# A minibinder against YybR

The target is the putative HTH-type transcriptional regulator YybR.

Target sequence: MNPAPAFDVMDPACPSRTVLRHLTDRWTPLIVTVLSDGSRRFGQLRDEVGGVTAKVLTQTLRSMERDGLVTRSVTASVPARVDYELTDLGRSLIAPIQALRGWAEAHAGQVLDARASWGEG

Starting binder sequence: SGEFARRFAEIRERVKKAKSKREAVKIMGEYAALLEELEEVGTEEDLRQAPVYKPLFFANLSYVLPAQ

Co-folded model of the target and the binder:
Amino acid sequence: MNPAPAFDVMDPACPSRTVLRHLTDRWTPLIVTVLSDGSRRFGQLRDEVGGVTAKVLTQTLRSMERDGLVTRSVTASVPARVDYELTDLGRSLIAPIQALRGWAEAHAGQVLDARASWGEG
Amino acid sequence: SGEFARRFAEIRERVKKAKSKREAVKIMGEYAALLEELEEVGTEEDLRQAPVYKPLFFANLSYVLPAQ
């Protein structure tokens, strides 16, 4: 039996589709970048990412937590302190994100040239 | 319209001039927010250009995730 038969990207419930969504999400690379340097409280993360609303950041962090990419730690204090940290799984996203970056750096000009030739003359 | 293209170009110029990783991350957050705005309120022509801006987002990550 092959231990990887659960990965069928045509199945909407397949875990590999979940991971692929995170790789192409616009906020995940920035969150991963900031958290790779250490844990952050919510406000610190919001300030460092820039442009992100509290609603969007909350939704993104919740999705990442649900999928095991970050951990949320609550310290019992008044008021309660909440910290976010990358898991080992979350850190593993750095390499594929860098690969996407590399392809885009190498080929974005070719894509733009092709588009300009297609519709414009 | 060309308004989104101009705004993306302005953000790209700012991130190229960033002096730190922290500054670059903040500017790239503005890029991501502009992508969201494009998808929310962009014209049909603007949305036709959206597949271009997503790969360029990743290309510009070179300022926040240097090659290792």

All structures and binding effects described here are computed predictions, not measurements.

## The surface around target Arg26, Trp27 and Pro29

The first trial makes the binder swaps Glu30Asp and Leu61Met. Predicted binding is greatly reduced relative to the starting design, which remains the baseline. Binder Leu61 rests against target Pro29 and Arg101, whereas Glu30 only grazes the target. The variant has no reliable modelled placement, so its contacts cannot explain the loss.

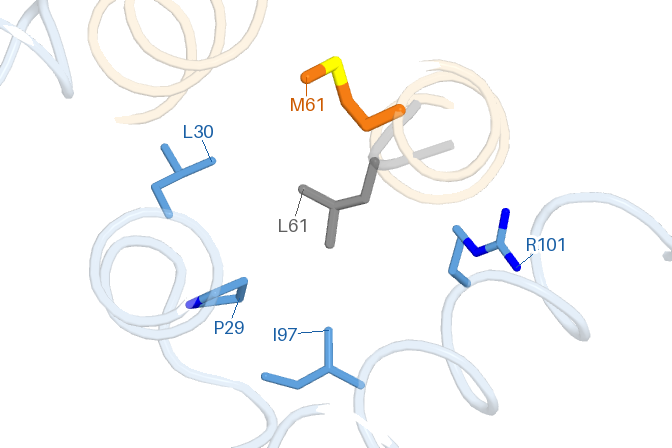
Leu61Met is overlaid on the earlier pose, with the old side chain gray, the new one orange, and target Pro29, Leu30, Ile97 and Arg101 blue. Each close-up shows one of several predicted models, with close polar atoms joined by dashes; the text goes by what most predictions agree on, which may be fewer bonds.

Leu35Tyr, Gln49Glu and Pro66Gln together are predicted to be harmful. In the baseline, Leu35 lies against target Arg26, Gln49 skims target Arg115, and Pro66 makes a backbone hydrogen bond with target Gln98. How the variant docks is uncertain, and no single swap can be blamed.

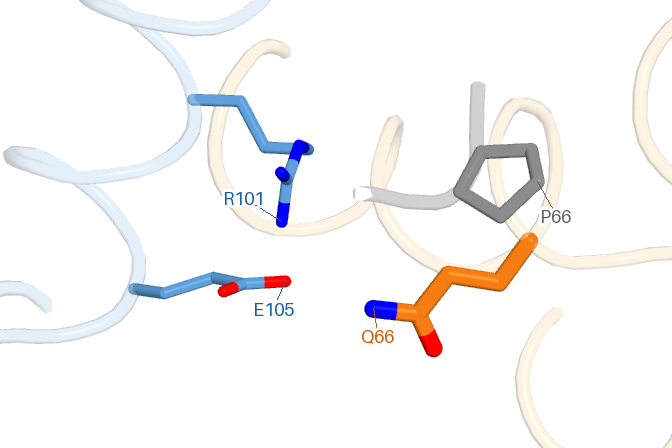
Pro66Gln is shown with target Arg101 and Glu105.

Pairing Glu36Ile with Ala67Trp is predicted to diminish binding sharply. Binder Glu36 sits against target Arg26 and Trp27 and hydrogen-bonds to the latter, while Ala67 is peripheral. No dependable pose emerges, but an isoleucine side chain cannot accept that bond, which may contribute.

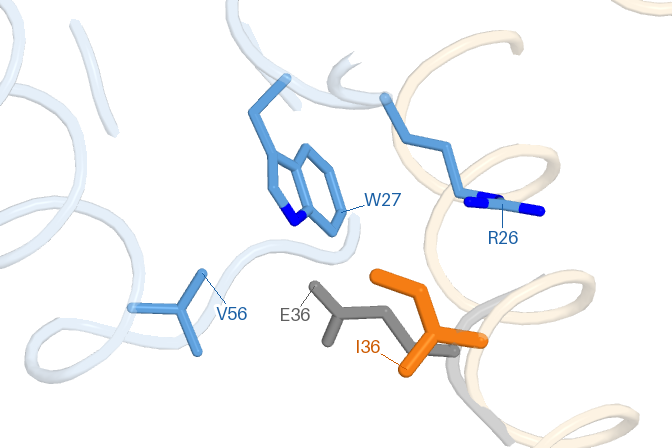
Glu36Ile appears beside target Arg26, Trp27 and Val56.

The next trial combines Glu36Tyr, Glu39Arg and Val64Lys, and is computed to be highly unfavorable. Binder Glu39 normally forms a salt bridge with target Arg26, and Val64 lightly touches target Leu30 and Thr33. The new contacts are unresolved, though removing acids near Arg26 and adding a positive charge plausibly turns attraction into repulsion.

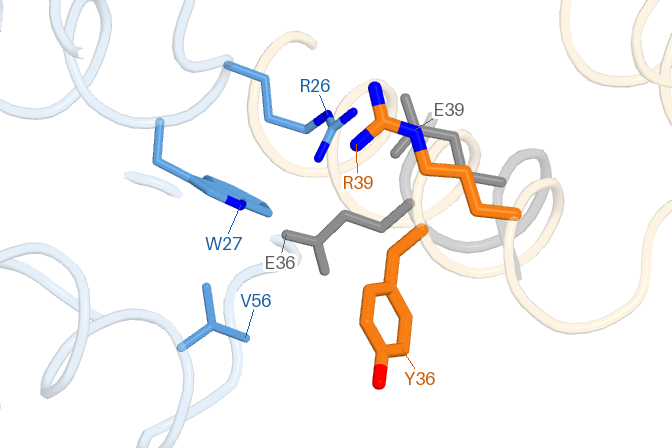
Glu36Tyr and Glu39Arg are overlaid on the earlier pose near target Arg26, Trp27 and Val56.

With Val25Ser, Glu30Gln and Phe57Arg, the design is far inferior by the score. In the baseline, Val25 meets target Thr33, and Phe57 covers target Arg26 and Leu30. The variant cannot be placed with confidence, but lost nonpolar surface and another positive charge near Arg26 are possible causes.

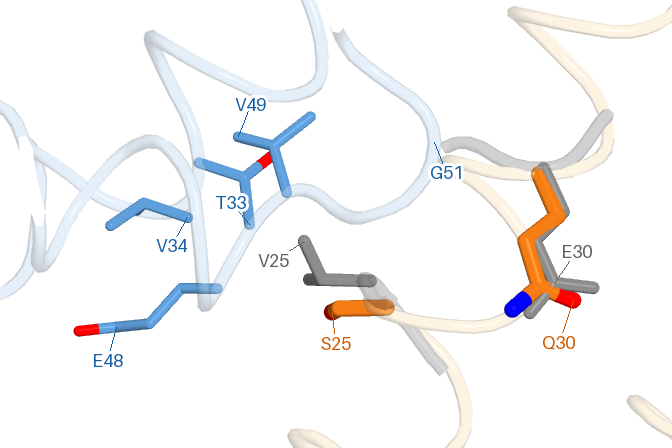
Val25Ser and Glu30Gln are superimposed on the earlier pose with target Thr33, Val34, Glu48, Val49 and Gly51.

## Target Leu23 to Trp27 and the helix that follows

Glu36Asp, Pro51Asp and Phe58Tyr are predicted to boost binding greatly, and all enter the baseline. The shorter Asp36 keeps the hydrogen bond to target Trp27 and adds a salt bridge with target Arg26, suggesting a better-placed carboxylate. Asp51 just reaches target Arg115, where proline had no stable contact. Like phenylalanine, Tyr58 touches target Leu100, but it also hydrogen-bonds to the backbone of target Leu23 and Thr24. Binder Leu65 gains contact with target Gln98 and loses its backbone bond to target Arg101. This trial alone cannot apportion the credit.

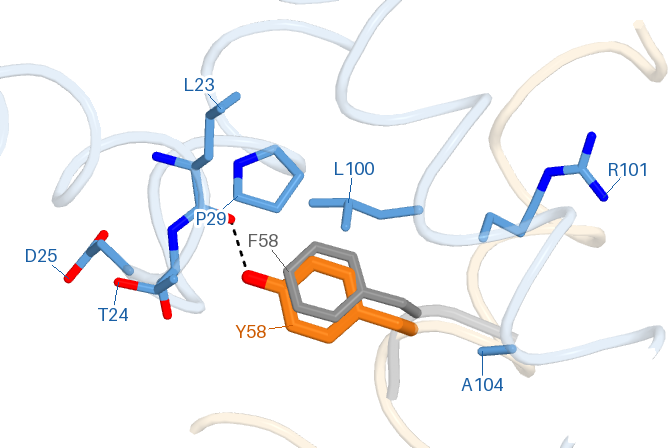
Phe58Tyr is shown among target residues including Leu23, Thr24 and Leu100.

Ala50Leu comes next, with the reversal Tyr58Phe. Predicted binding is improved, and both swaps are kept. Binder position 50 has no lasting target contact before or after. Phe58 gives up the backbone hydrogen bonds and leans on target Thr24, while binder Gln68 gains contact with target Gln98. The tyrosine hydroxyl therefore seems dispensable, although the contacts do not clearly explain the gain.

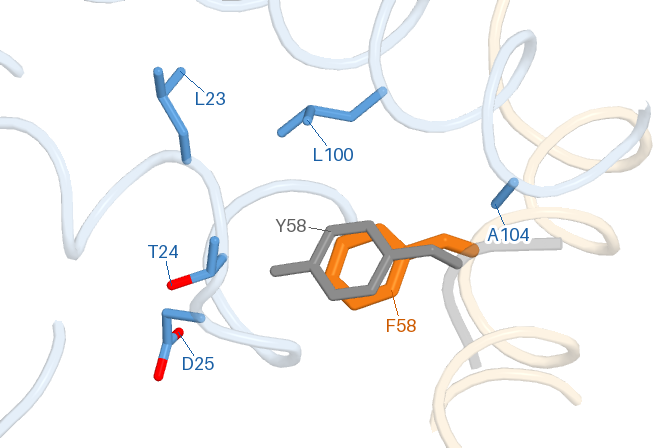
Tyr58Phe is shown with target Leu23, Thr24, Asp25, Leu100 and Ala104.

The combination of Lys21Tyr, Val25Glu and Leu65Phe is predicted to be very harmful. Binder Lys21 and Val25 both lie against target Thr33, and Leu65 against target Gln98. The variant has no trustworthy pose. One possible cost is that a glutamate in the valine's packed position would have to shed bound water.

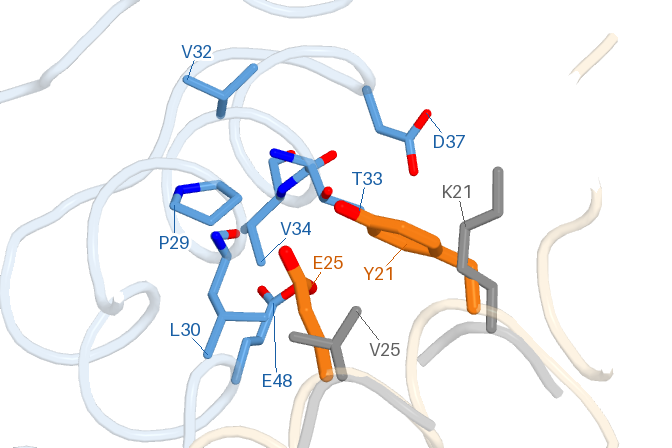
Val25Glu and Lys21Tyr are laid onto the earlier pose near target Thr33, Val34, Asp37 and Glu48.

After Arg22His, Asp36Glu and Lys54Met, predicted binding is greatly reduced. His22 loses the arginine's salt bridge with target Glu48, and Glu36 retains the hydrogen bond to target Trp27 but loses the bridge to target Arg26. The swaps at 22 and 54 also remove positive charges close to target Arg40 and Arg26, respectively, yet any relief appears outweighed. The result fits a preference for aspartate at 36 without isolating it.

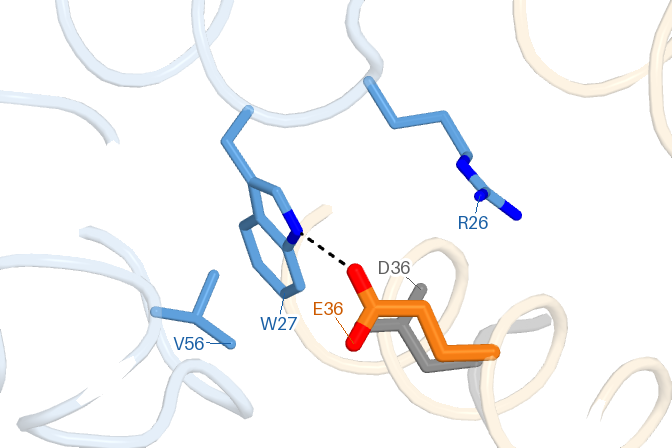
Asp36Glu appears with target Arg26, Trp27 and Val56.

## Binder helix 3 and the target's C-terminal helices

Val41Thr, Pro55Leu and Ala67Phe are predicted to be helpful and are carried forward. Pro55 has no persistent target contact, but Leu55 nestles against target Trp103, Ala104, Ala108 and Val111. Position 41 stays off the interface, and position 67 still only brushes target Gln98. Binder Phe57, Phe58 and Ala59 gain packing on target Pro29, Leu100 and Ala104, respectively, while binder Pro66 loses its hydrogen bond. Leu55 is the likeliest contributor, since it covers a hydrophobic patch and suits a helix better than proline, but it is not tested alone.

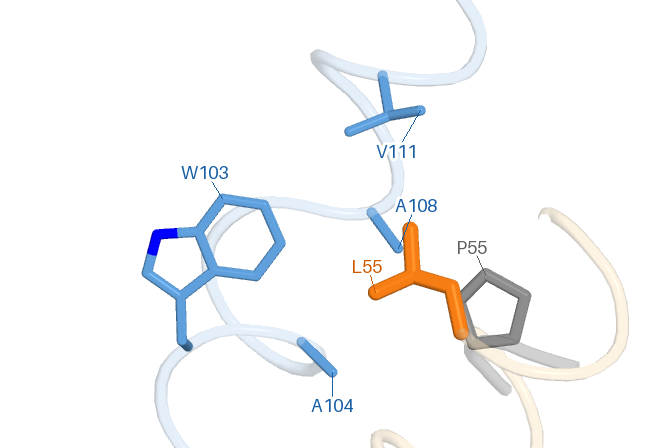
Pro55Leu faces target Trp103, Ala104, Ala108 and Val111.

Leu61Gly with Leu65Val is computed to be unfavorable. Gly61 loses target Pro29 and scarcely reaches target Arg101, and Val65 keeps only a glancing contact with target Gln98. Binder Val25, Met28 and Ala59 also lose packing. Smaller side chains probably leave the surface underfilled, and glycine may loosen the helix.

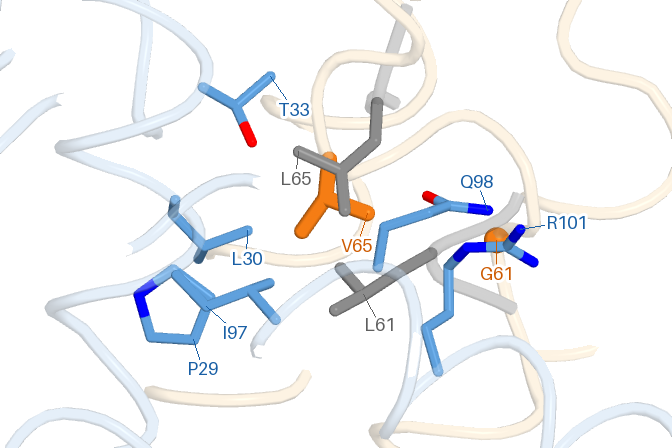
Leu65Val and Leu61Gly are shown near target Pro29, Thr33, Gln98 and Arg101.

Glu13Arg and Phe58Trp leave predicted binding essentially unchanged, so the baseline stands. Binder position 13 remains off the interface. Trp58 adds target Leu23 and Ile97 to the phenylalanine's partners, Thr24 and Leu100, and binder Leu65 reaches target Thr33. However, binder Met28 loses target Leu30 and binder Ala59 loses target Glu105. The site seems to admit a larger ring, with gains and losses perhaps cancelling.

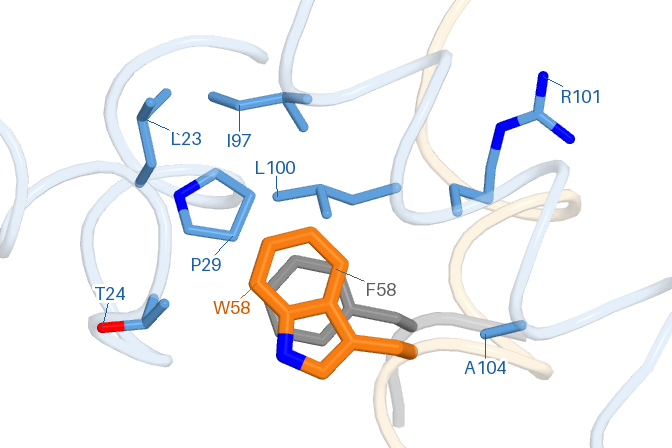
Phe58Trp sits among target residues including Leu23, Thr24, Ile97 and Leu100.

A trial of Lys21Tyr, Val52Gln and Leu61Trp is far inferior by the score. Tyr21 replaces a salt bridge to target Asp37 with a hydrogen bond. Gln52 keeps target Leu112 but loses Arg115, and Trp61 keeps target Arg101 but loses Pro29. The baseline's salt bridge from binder Asp51 to target Arg115 also disappears, as does packing by binder Val25 and Met28. New polar links, including one from binder Arg22 to target Asp37, apparently cannot compensate.

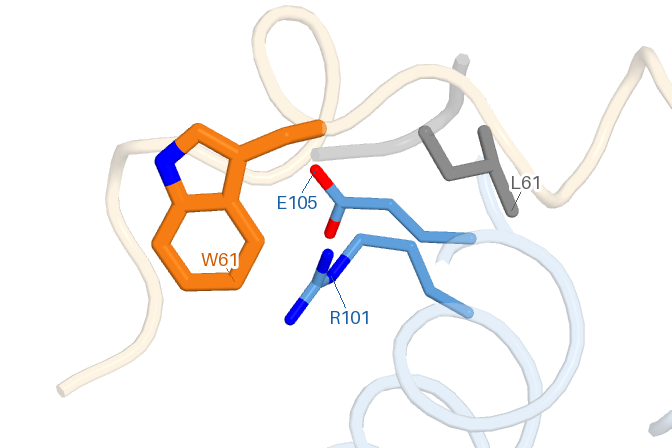
Leu61Trp is shown with target Arg101 and Glu105, with the old binder overlaid on the new pose.

## Binder helix 2 and the start of the tail

Leu35Glu, Val64Ser and Leu65His are predicted to diminish binding. Glu35 preserves the contact with target Arg26 and adds a salt bridge. Meanwhile, Ser64 lets go of target Leu30 and Thr33, His65 leaves target Gln98, and binder Val25 and Ser62 lose packing. These losses seem to outweigh the new charge pair and some added packing by binder Asp36 and Phe58.

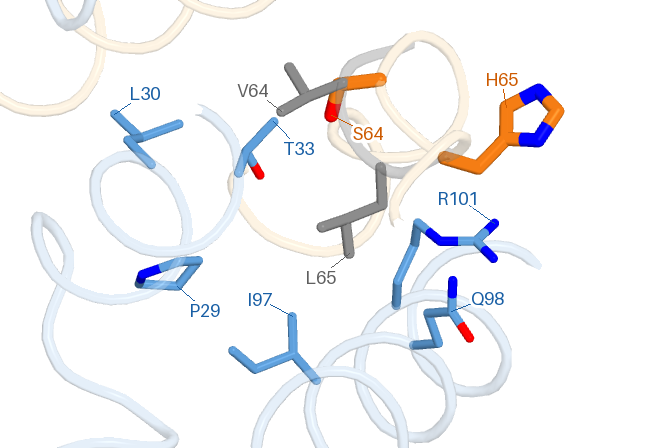
Leu65His and Val64Ser appear near target Leu30, Thr33, Ile97 and Gln98.

Met28Ser together with Leu61Phe is predicted to be harmful. Ser28 hardly reaches target Leu30, which methionine covers. Phe61 keeps the leucine's partners and adds target Leu30 and Ile97, but binder Phe57 loses target Pro29 and binder Ala59 loses target Glu105. Either the missing methionine or crowding by the ring could be responsible.

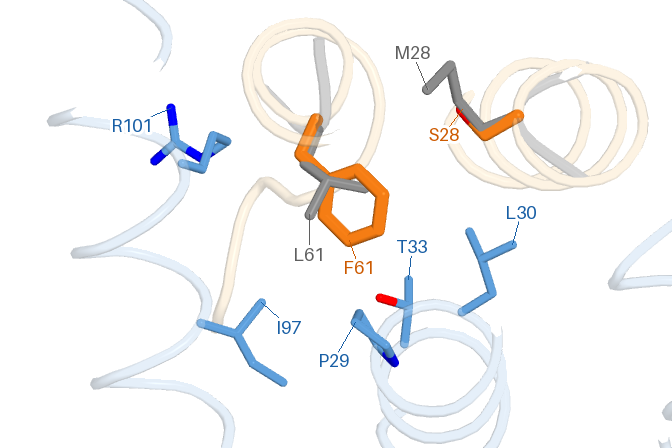
Leu61Phe and Met28Ser are shown with target Pro29, Leu30, Thr33, Ile97 and Arg101.

When Ala32Phe accompanies Leu65Met, predicted binding is strongly reduced. Phe32 reaches target Leu30 in addition to Arg26 and Trp27, and Met65 reaches target Ile97 in addition to Gln98. Yet binder Asp36 loses its hydrogen bond to target Trp27, and binder Asp51 its salt bridge with target Arg115. Bulk at position 32 may shift the binder enough to break these polar links.

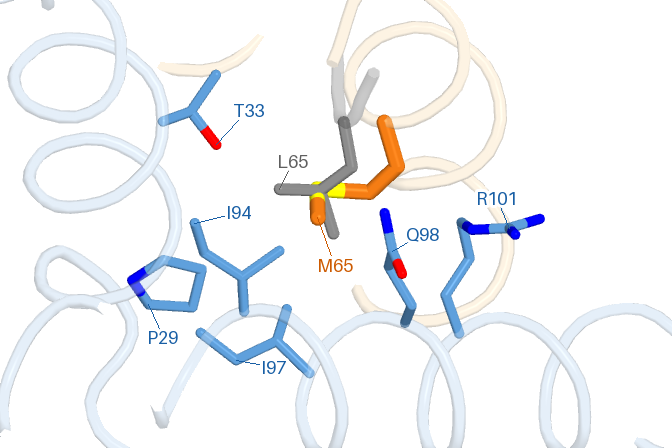
Leu65Met is shown among target residues including Ile94, Ile97, Gln98 and Arg101.

Ala33Tyr, Leu35Gln and Val52Asn are computed to be very unfavorable. In the baseline, Ala33 fits against target Trp27 and Gly51, Leu35 against target Arg26, and Val52 against target Leu112 and Arg115. With no reliable pose for the variant, crowding at 33 and lost nonpolar packing at 35 and 52 remain conjectures.

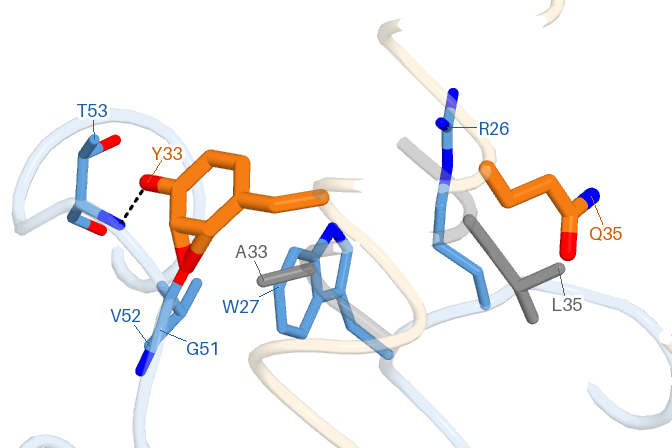
Ala33Tyr and Leu35Gln appear with target Arg26, Trp27, Gly51, Val52 and Thr53.

## The interface as a whole

The best design carries Glu36Asp, Val41Thr, Ala50Leu, Pro51Asp, Pro55Leu and Ala67Phe. It is far superior to the start by the score, and its interface is modelled with confidence.

Final binder sequence: SGEFARRFAEIRERVKKAKSKREAVKIMGEYAALLDELEETGTEEDLRQLDVYKLLFFANLSYVLPFQ

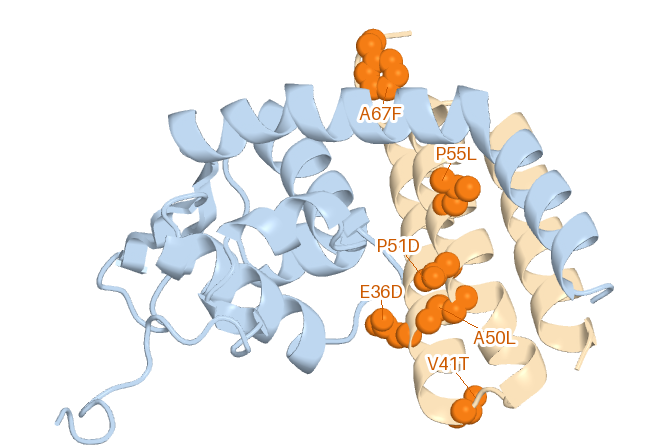
The final complex shows the target in pale blue and the binder in pale orange, with side chains that differ from the start as orange spheres.

On binder helix 2, the predictions favor complementary charges: Asp36 and Glu39 beside target Arg26, Lys21 opposite target Asp37, and Arg22 opposite target Glu48. Between these, they favor nonpolar side chains at binder positions 25, 28 and 35, and small alanines at 32 and 33 against target Trp27.

On helix 3, they favor Asp51 and Val52 near target Arg115, and Leu55 on the patch spanning target Trp103 to Val111. Aromatic rings suit binder positions 57 and 58, with some latitude in ring type at 58, and binder Leu61, Val64 and Leu65 extend the packing into the tail.

Because the swaps come in groups, each preference is an inference. Taken together, the predictions argue against removing the acids near target Arg26, enlarging the closely fitted alanines, replacing binder Leu61, or making packed nonpolar positions polar.